Substitutions in a minibinder against a Methanomicrobiales C2H2-type domain-containing protein

The target was a C2H2-type domain-containing protein from Methanomicrobiales, or possibly one domain of it: MKAEQSDPKTHRPVVEIGTRESALCTICNVGTALERLHEVRKHVRGDHKRRLDDVAVVLRVVALEAQAMYAISDEEARAALRRERPGGG

The starting minibinder was: SNEEYRKAKRELLRALERFERAPDGDAAAELELARALLKYVTAAAKKRPDKAERIQELAREIFRNPSDKKLARKLVDQLIAVADS

Computed backbone of the complex, before any changes:
Amino acid sequence: MKAEQSDPKTHRPVVEIGTRESALCTICNVGTALERLHEVRKHVRGDHKRRLDDVAVVLRVVALEAQAMYAISDEEARAALRRERPGGG
Amino acid sequence: SNEEYRKAKRELLRALERFERAPDGDAAAELELARALLKYVTAAAKKRPDKAERIQELAREIFRNPSDKKLARKLVDQLIAVADS
């Protein structure tokens, strides 16, 4: 087992479902997905742009519900969105 | 009620300004705008129940176009005009 020698920034801690920390993780994951959708959107035709926009609506709802459930402030959500994104991986 | 509406309106306009200044595809600014919009729509629909359907329709249009800053500004301005009319 190599858990202790893993680069901590490449590991996500296991979080309990239905907690404030899991909601912050959800917000962060949605943010990543939205940014990737934005990049794909640049390269597709208008009919596919609509489909991507529909997916983005669902993702935003998921993040907003997670934020509301635990009263996560915009400042906290912004911090979560920016601290767990390694630059390219 | 009135104070709740004014606060939600201020927060929406502030979130829109941040969204306009942010790089394209900035998820934090996008989500902040979406959250401020949802809070505003709730307050605006309570203030103007007679306009609630139009308010929700405009909000849905803003949600559908998450990366178009000019459209977002236009639709937010229209939304506020409906609520303040």

Nothing was measured in a lab, and every structure and outcome here is a computed prediction.

The first design made A27L in helix 2 of the binder, where alanine rested against target G31. The result was a large predicted loss, and the binder could no longer be placed reliably. Glycine lets a neighboring helix come very close, so leucine probably had no room.

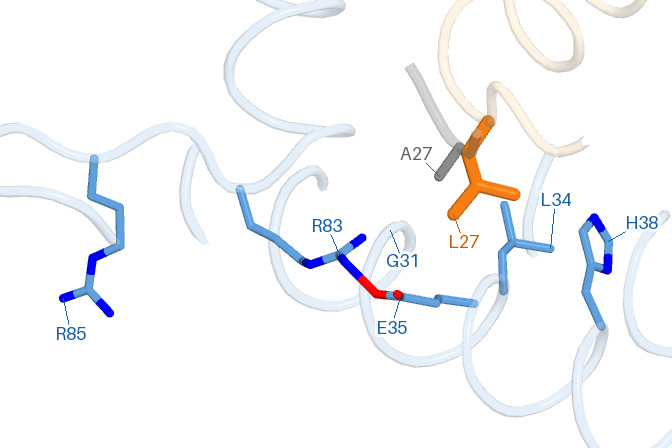
A27L near target G31, L34 and E35, with the old side chain in gray, the new one in orange and target residues in blue. Throughout, dashed lines are the polar contacts of just the one model drawn; the text follows the consensus of the predictions, so the two can differ.

D26W+L31E changed a loop aspartate that formed a salt bridge with target R82, and a helix 2 leucine nestled among target L34, R60, A63 and L81. Predicted binding was sharply reduced, with no dependable bound structure. Burying a carboxylate in that largely nonpolar patch is the likelier cause, although the tryptophan may have contributed.

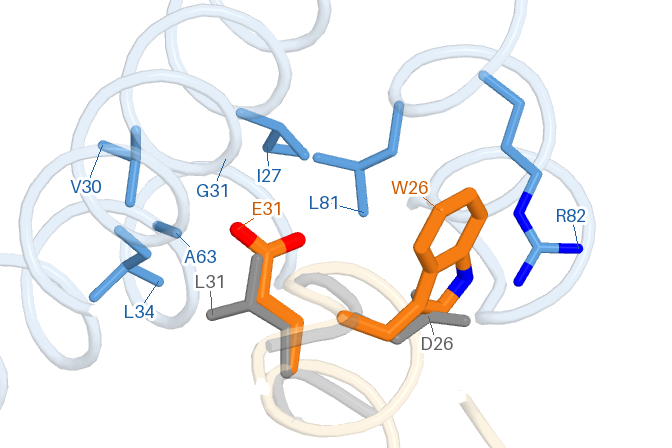
D26W+L31E overlaid on the parent's pose, with target L34, A63, L81 and R82.

D26H+S67T replaced the same partner of target R82, along with a loop serine that grazed target H38. The pair was predicted to be harmless but no improvement, so the starting sequence remained the parent. H26 found no lasting partner, and T67 only brushed target H38 and R41. The salt bridge to R82 appeared to be dispensable.

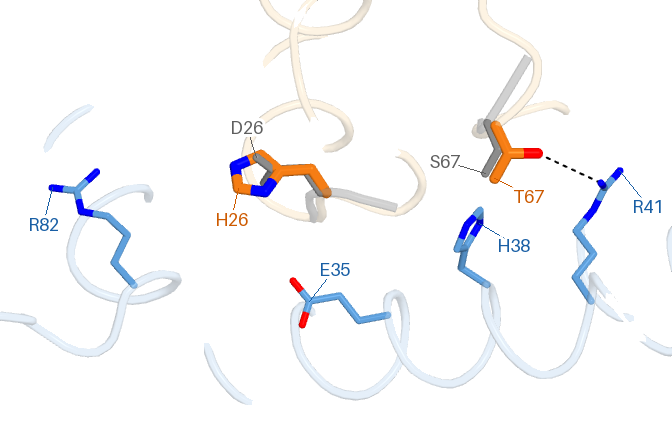
D26H+S67T with target E35, H38, R41 and R82.

In helix 3, F63E replaced a phenylalanine that lay against target R60 and L64 and made a backbone hydrogen bond to R60. This design was predicted to bind more tightly and became the parent. E63 kept the hydrogen bond and gave up the packing, while binder P66 gained contact with target D53 and binder L31 lost target L81. An acid may suit the surroundings of the positive R60, though no new salt bridge appeared to confirm that.

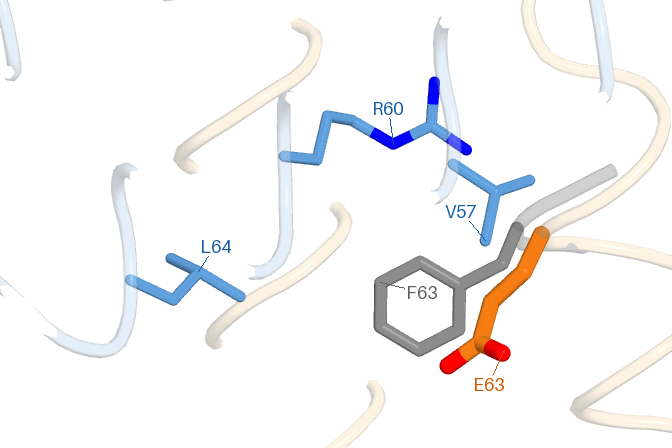
F63E with target V57, R60 and L64.

A34Q lengthened a helix 2 alanine that was just within reach of target R60 and L64. It was predicted to be harmful. Glutamine touched those two no more firmly, and although binder L31 picked up target L64, the hydrogen bond from binder E30 to target H38 and the salt bridge from binder R64 to target D54 disappeared. The extra bulk may have nudged the binder out of position.

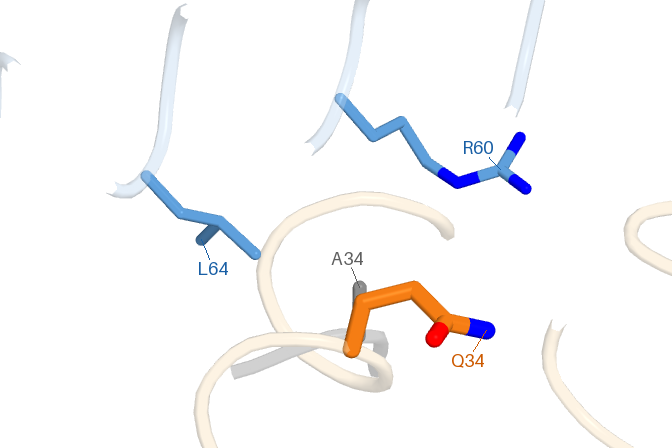
A34Q beside target R60 and L64.

Next came E30H in helix 2, where glutamate hydrogen-bonded to target H38 and lay along target R60, forming a salt bridge with it. The substitution was predicted to diminish binding severely, and no trustworthy complex emerged. A shorter, rigid ring probably could not meet R60 as the flexible glutamate had.

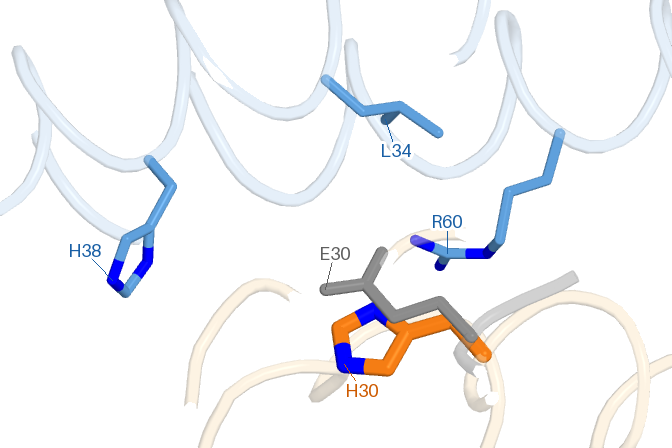
E30H with target L34, H38 and R60.

E30Q exchanged that same glutamate, the partner of target H38 and R60, for its amide. Predicted binding was improved, and Q30 was carried forward. Its one clear contact was a hydrogen bond to R60, so a negative charge was evidently unnecessary here. The contacts alone do not explain the gain, but a neutral group of the same length may cost less to remove from water.

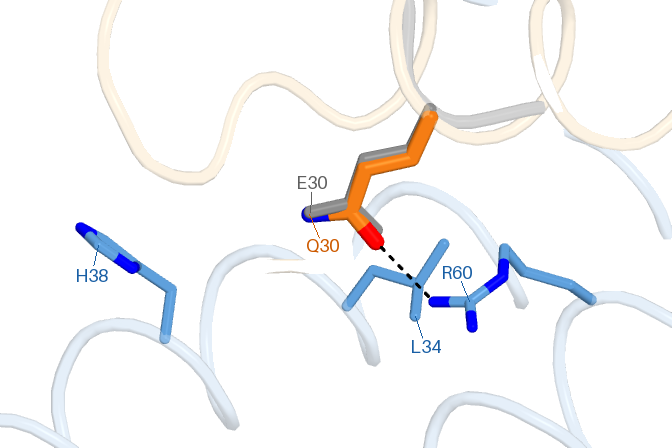
E30Q with target L34, H38 and R60.

Q30N took one methylene out of the side chain now hydrogen-bonded to target R60. This brought a predicted loss. Asparagine only skimmed R60, and elsewhere binder A27 gained contact with target E35 while binder R35 stopped packing against target D74. The amide apparently needed the full reach of glutamine.

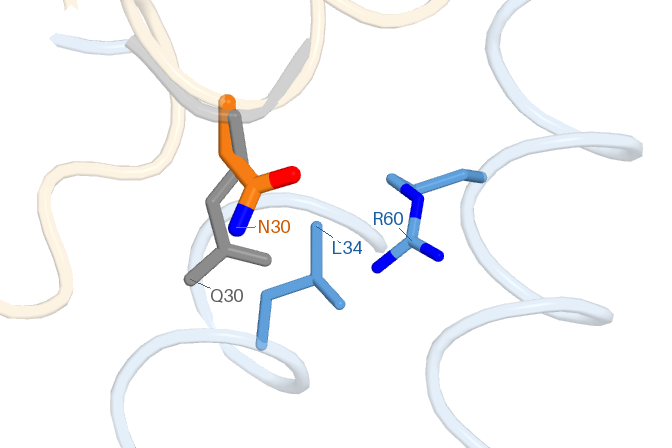
Q30N near target L34 and R60.

Farther along helix 2, R35K replaced an arginine that stretched across target L64, Q67 and D74 and made a salt bridge with D74. The design was predicted to bind more weakly. Lysine retained the salt bridge and the L64 contact but lost the packing against Q67 and D74, and binder L31 slipped off target L34. This suggests that the broad guanidinium group supplied useful surface as well as charge.

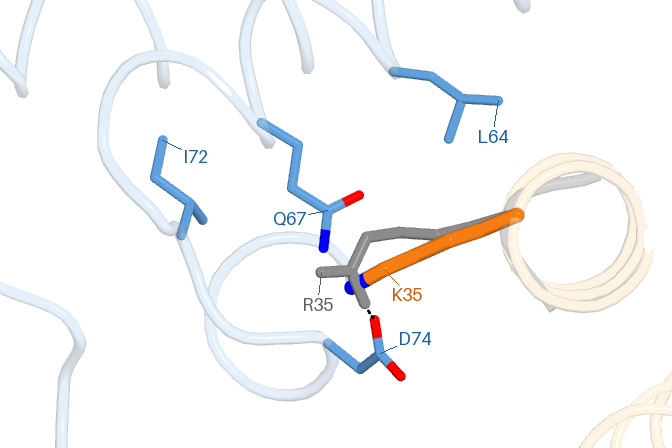
R35K with target L64, Q67, I72 and D74.

L31M put methionine in place of the leucine seated among target L34, R60, A63 and L81. Predicted binding was reduced. Methionine kept all those neighbors and added target L64, so lost contacts cannot account for it. Perhaps branched leucine fitted the patch better, or the more flexible methionine cost more to hold still.

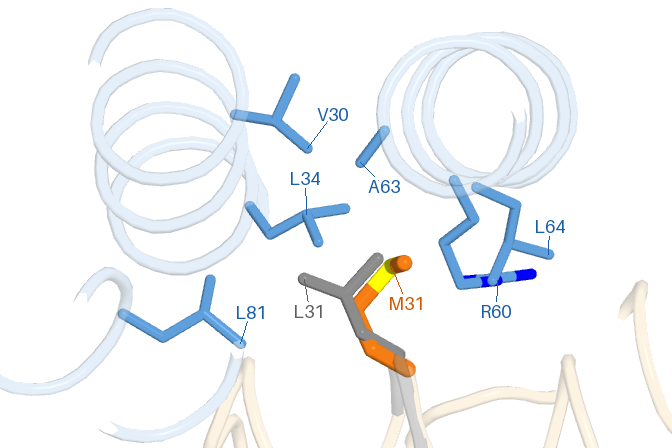
L31M among target L34, R60, A63, L64 and L81.

A28K changed a helix 2 alanine that had only a glancing contact with target L81. It was predicted to be very harmful, leaving the binder without a convincing placement. Target R78 and R82 flank L81, so a lysine would plausibly meet both a nonpolar surface and repelling charges.

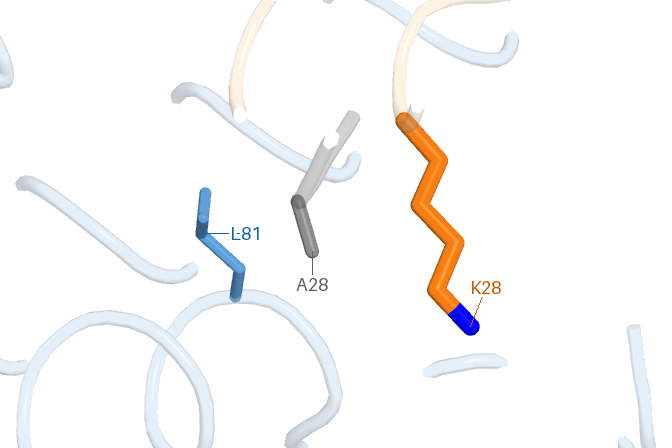
A28K beside target L81.

D24E extended a loop aspartate that made a backbone hydrogen bond to target H38. Predicted binding was essentially unchanged, and the parent was kept. Glutamate leaned against H38 in place of the hydrogen bond, which seems to have been an even trade.

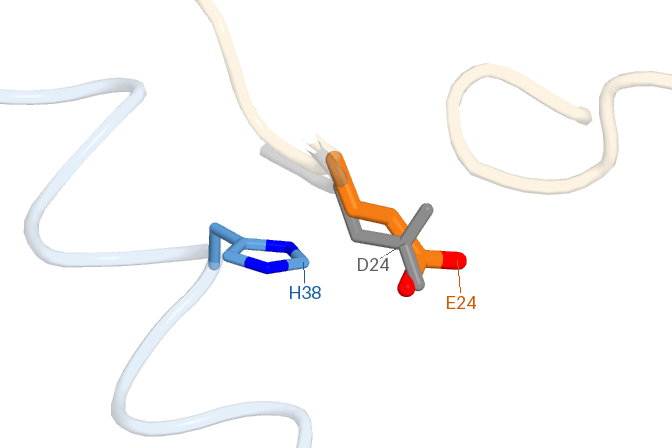
D24E beside target H38.

In the same loop, G25S added a side chain to a glycine that lightly touched target E35 and H38. This was predicted to diminish binding. Serine settled against H38, but binder L31 lost its contact with target L34. The added side chain, or the loss of glycine's backbone freedom, may have shifted the start of helix 2.

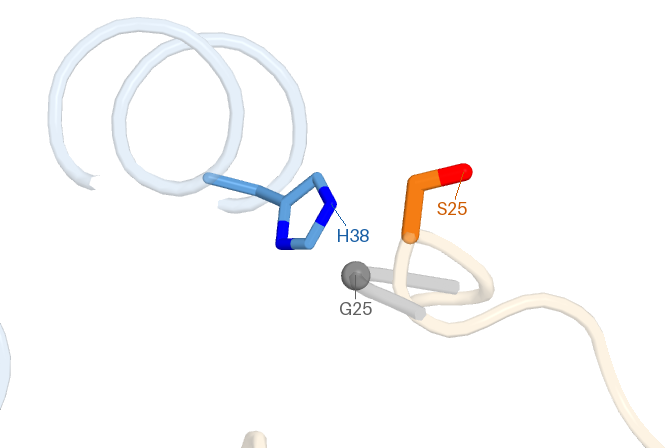
G25S beside target H38.

A27Q+E63F enlarged the alanine that now sat against target G31 and L34, and restored phenylalanine where the binder made a backbone hydrogen bond to target R60. A large predicted loss followed, with no reliable arrangement of the two chains. Both substitutions could have contributed, since one undid an earlier predicted gain and the other added bulk where leucine had already fared badly.

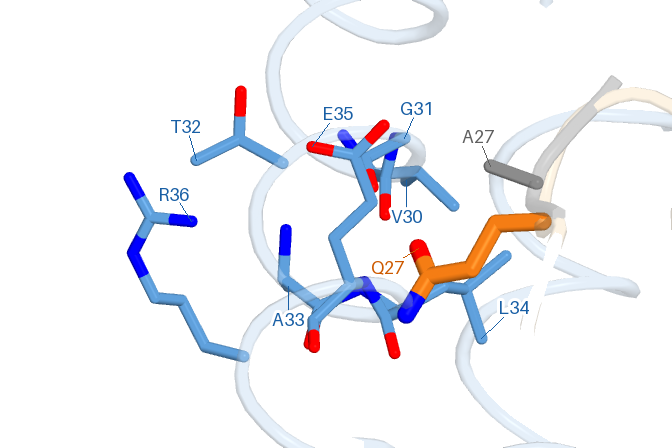
A27Q superimposed on the parent's pose, with target V30, G31, L34 and E35.

R35I placed a branched hydrocarbon where arginine contacted target L64 and Q67 and paired with target D74. The design was predicted to bind far more weakly, and its position on the target became uncertain. Isoleucine lacks both the reach and the charge to engage D74, which probably explains why it fared worse than lysine.

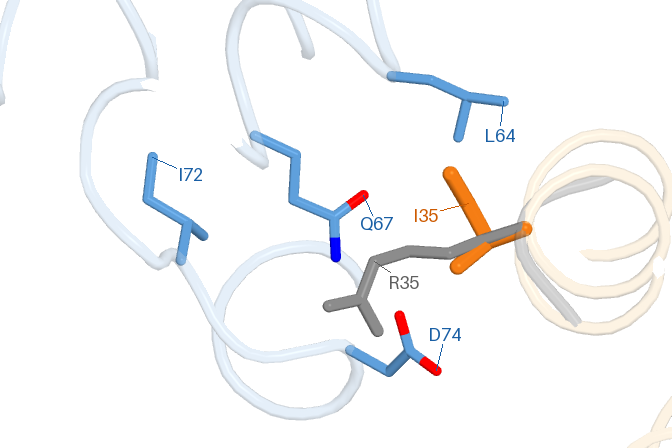
R35I overlaid on the parent's pose, with target L64, Q67, I72 and D74.

P66I changed the loop proline after helix 3, which rested on target D53 and R60. It was predicted to boost binding, and this design became the parent. Isoleucine stayed against R60 and left D53, which now made a hydrogen bond with binder S67. Removing the proline ring may have let the loop settle more comfortably.

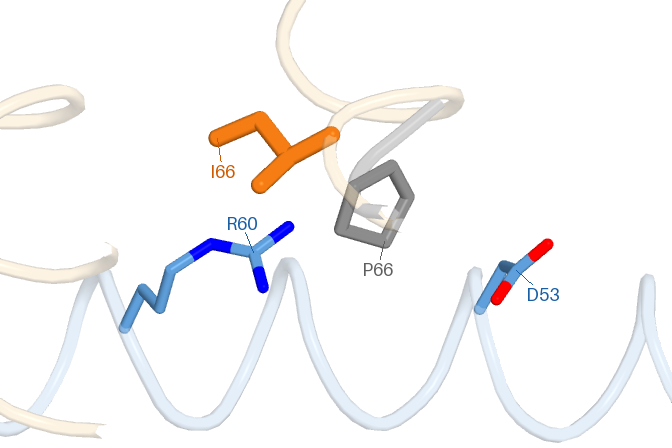
P66I with target D53 and R60.

K39R altered a helix 2 lysine that had no persistent contact with the target. It was predicted to be about neutral and was not adopted at this point. Arginine reached target D74 to form a salt bridge, binder A28 and L31 packed against target L81, and binder A34 met target R60. Binder E32 also moved away from the like-charged D74, but the hydrogen bond from binder S67 to target D53 was lost. These shifts may have offset one another.

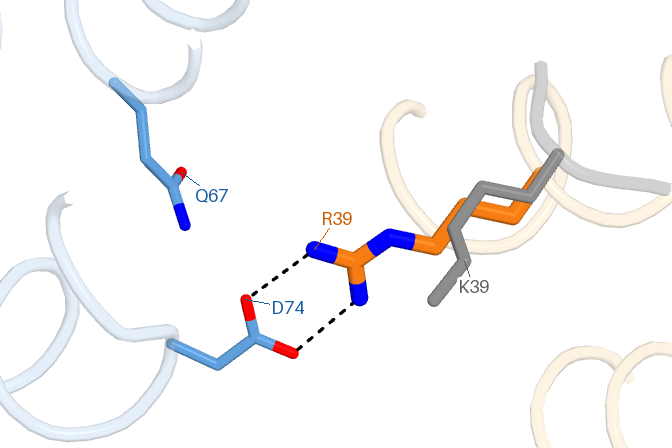
K39R with target Q67 and D74.

D24L+L31D replaced a loop aspartate that by now only brushed target H38, and the leucine lying against target L34, R60 and A63. Predicted binding fell steeply, and no credible complex remained to inspect. The two effects cannot be separated, but as in D26W+L31E, an acid in the nonpolar patch is the main suspect.

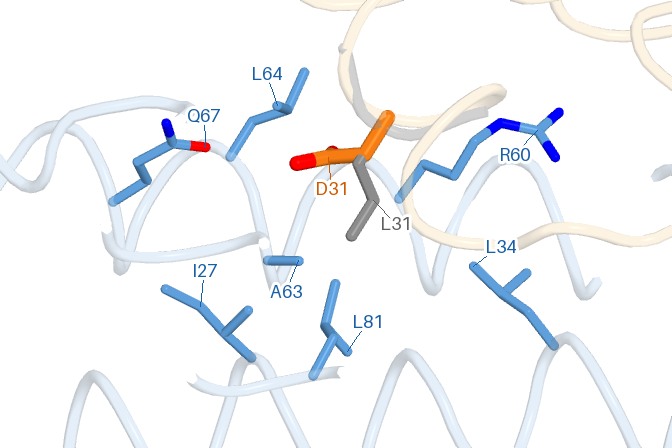
L31D placed on the parent's pose, with target L34, R60, A63, L64 and L81.

A28L+K39R changed the alanine at the edge of target R78 and L81, together with the lysine that had no steady partner. The pair was predicted to be helpful and was kept. L28 packed against target R78, L81 and R82, and R39 formed its salt bridge with target D74. Binder L31 regained L81, binder R35 added a hydrogen bond to target Q67, and binder E32 drew away from D74, although binder D26 came near the like-charged target E35.

Since K39R alone had made little difference to the same parent, the predicted gain points to A28L, either by itself or in cooperation with R39. Leucine probably covered L81 and the hydrocarbon stems of the flanking arginines. That also suggests the trouble with A28K was charge more than size.

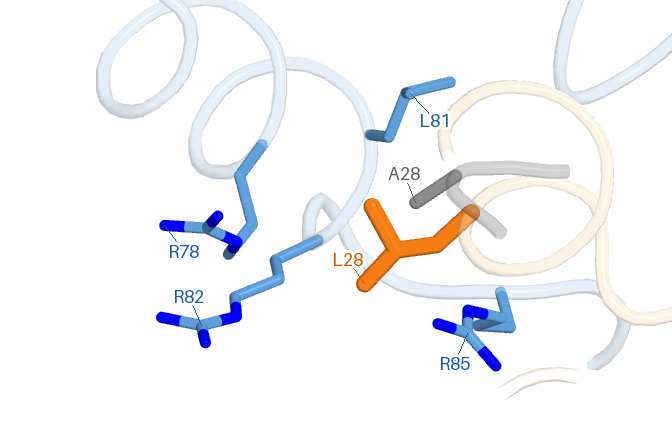
A28L with target R78, L81, R82 and R85.

That design was the best overall. It carried A28L+E30Q+K39R+F63E+P66I, had a confidently modelled interface, and was predicted to bind far more tightly than the starting minibinder. Its sequence was: SNEEYRKAKRELLRALERFERAPDGDALAQLELARALLRYVTAAAKKRPDKAERIQELAREIERNISDKKLARKLVDQLIAVADS

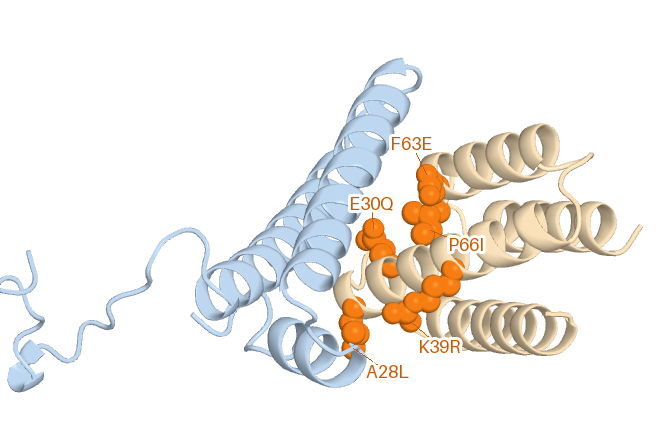
The whole final complex, with the target in pale blue, the binder in pale orange and the side chains that differ from the start as orange spheres.

For this target, the predictions favor an interface carried by binder helix 2, with nonpolar side chains matched to the available space. That means a small alanine at 27 against target G31 and L34, leucine at 28 across target R78, L81 and R82, and leucine at 31 among target L34, R60, A63 and L81. Around that core they favor glutamine at 30, long enough to hydrogen-bond to target R60, and arginine at 35 to span target L64, Q67 and D74. Arginine at 39 can also pair with D74, though it did little alone. Outside helix 2, glutamate at 63 and isoleucine at 66 are preferred next to target R60, while loop positions 24, 26 and 67 tolerated modest changes.

The predictions argue against extra bulk at binder positions 25, 27 and 34, lysine at 28, histidine or asparagine at 30, and lysine or isoleucine at 35. At 31 they disfavor methionine and probably any acid.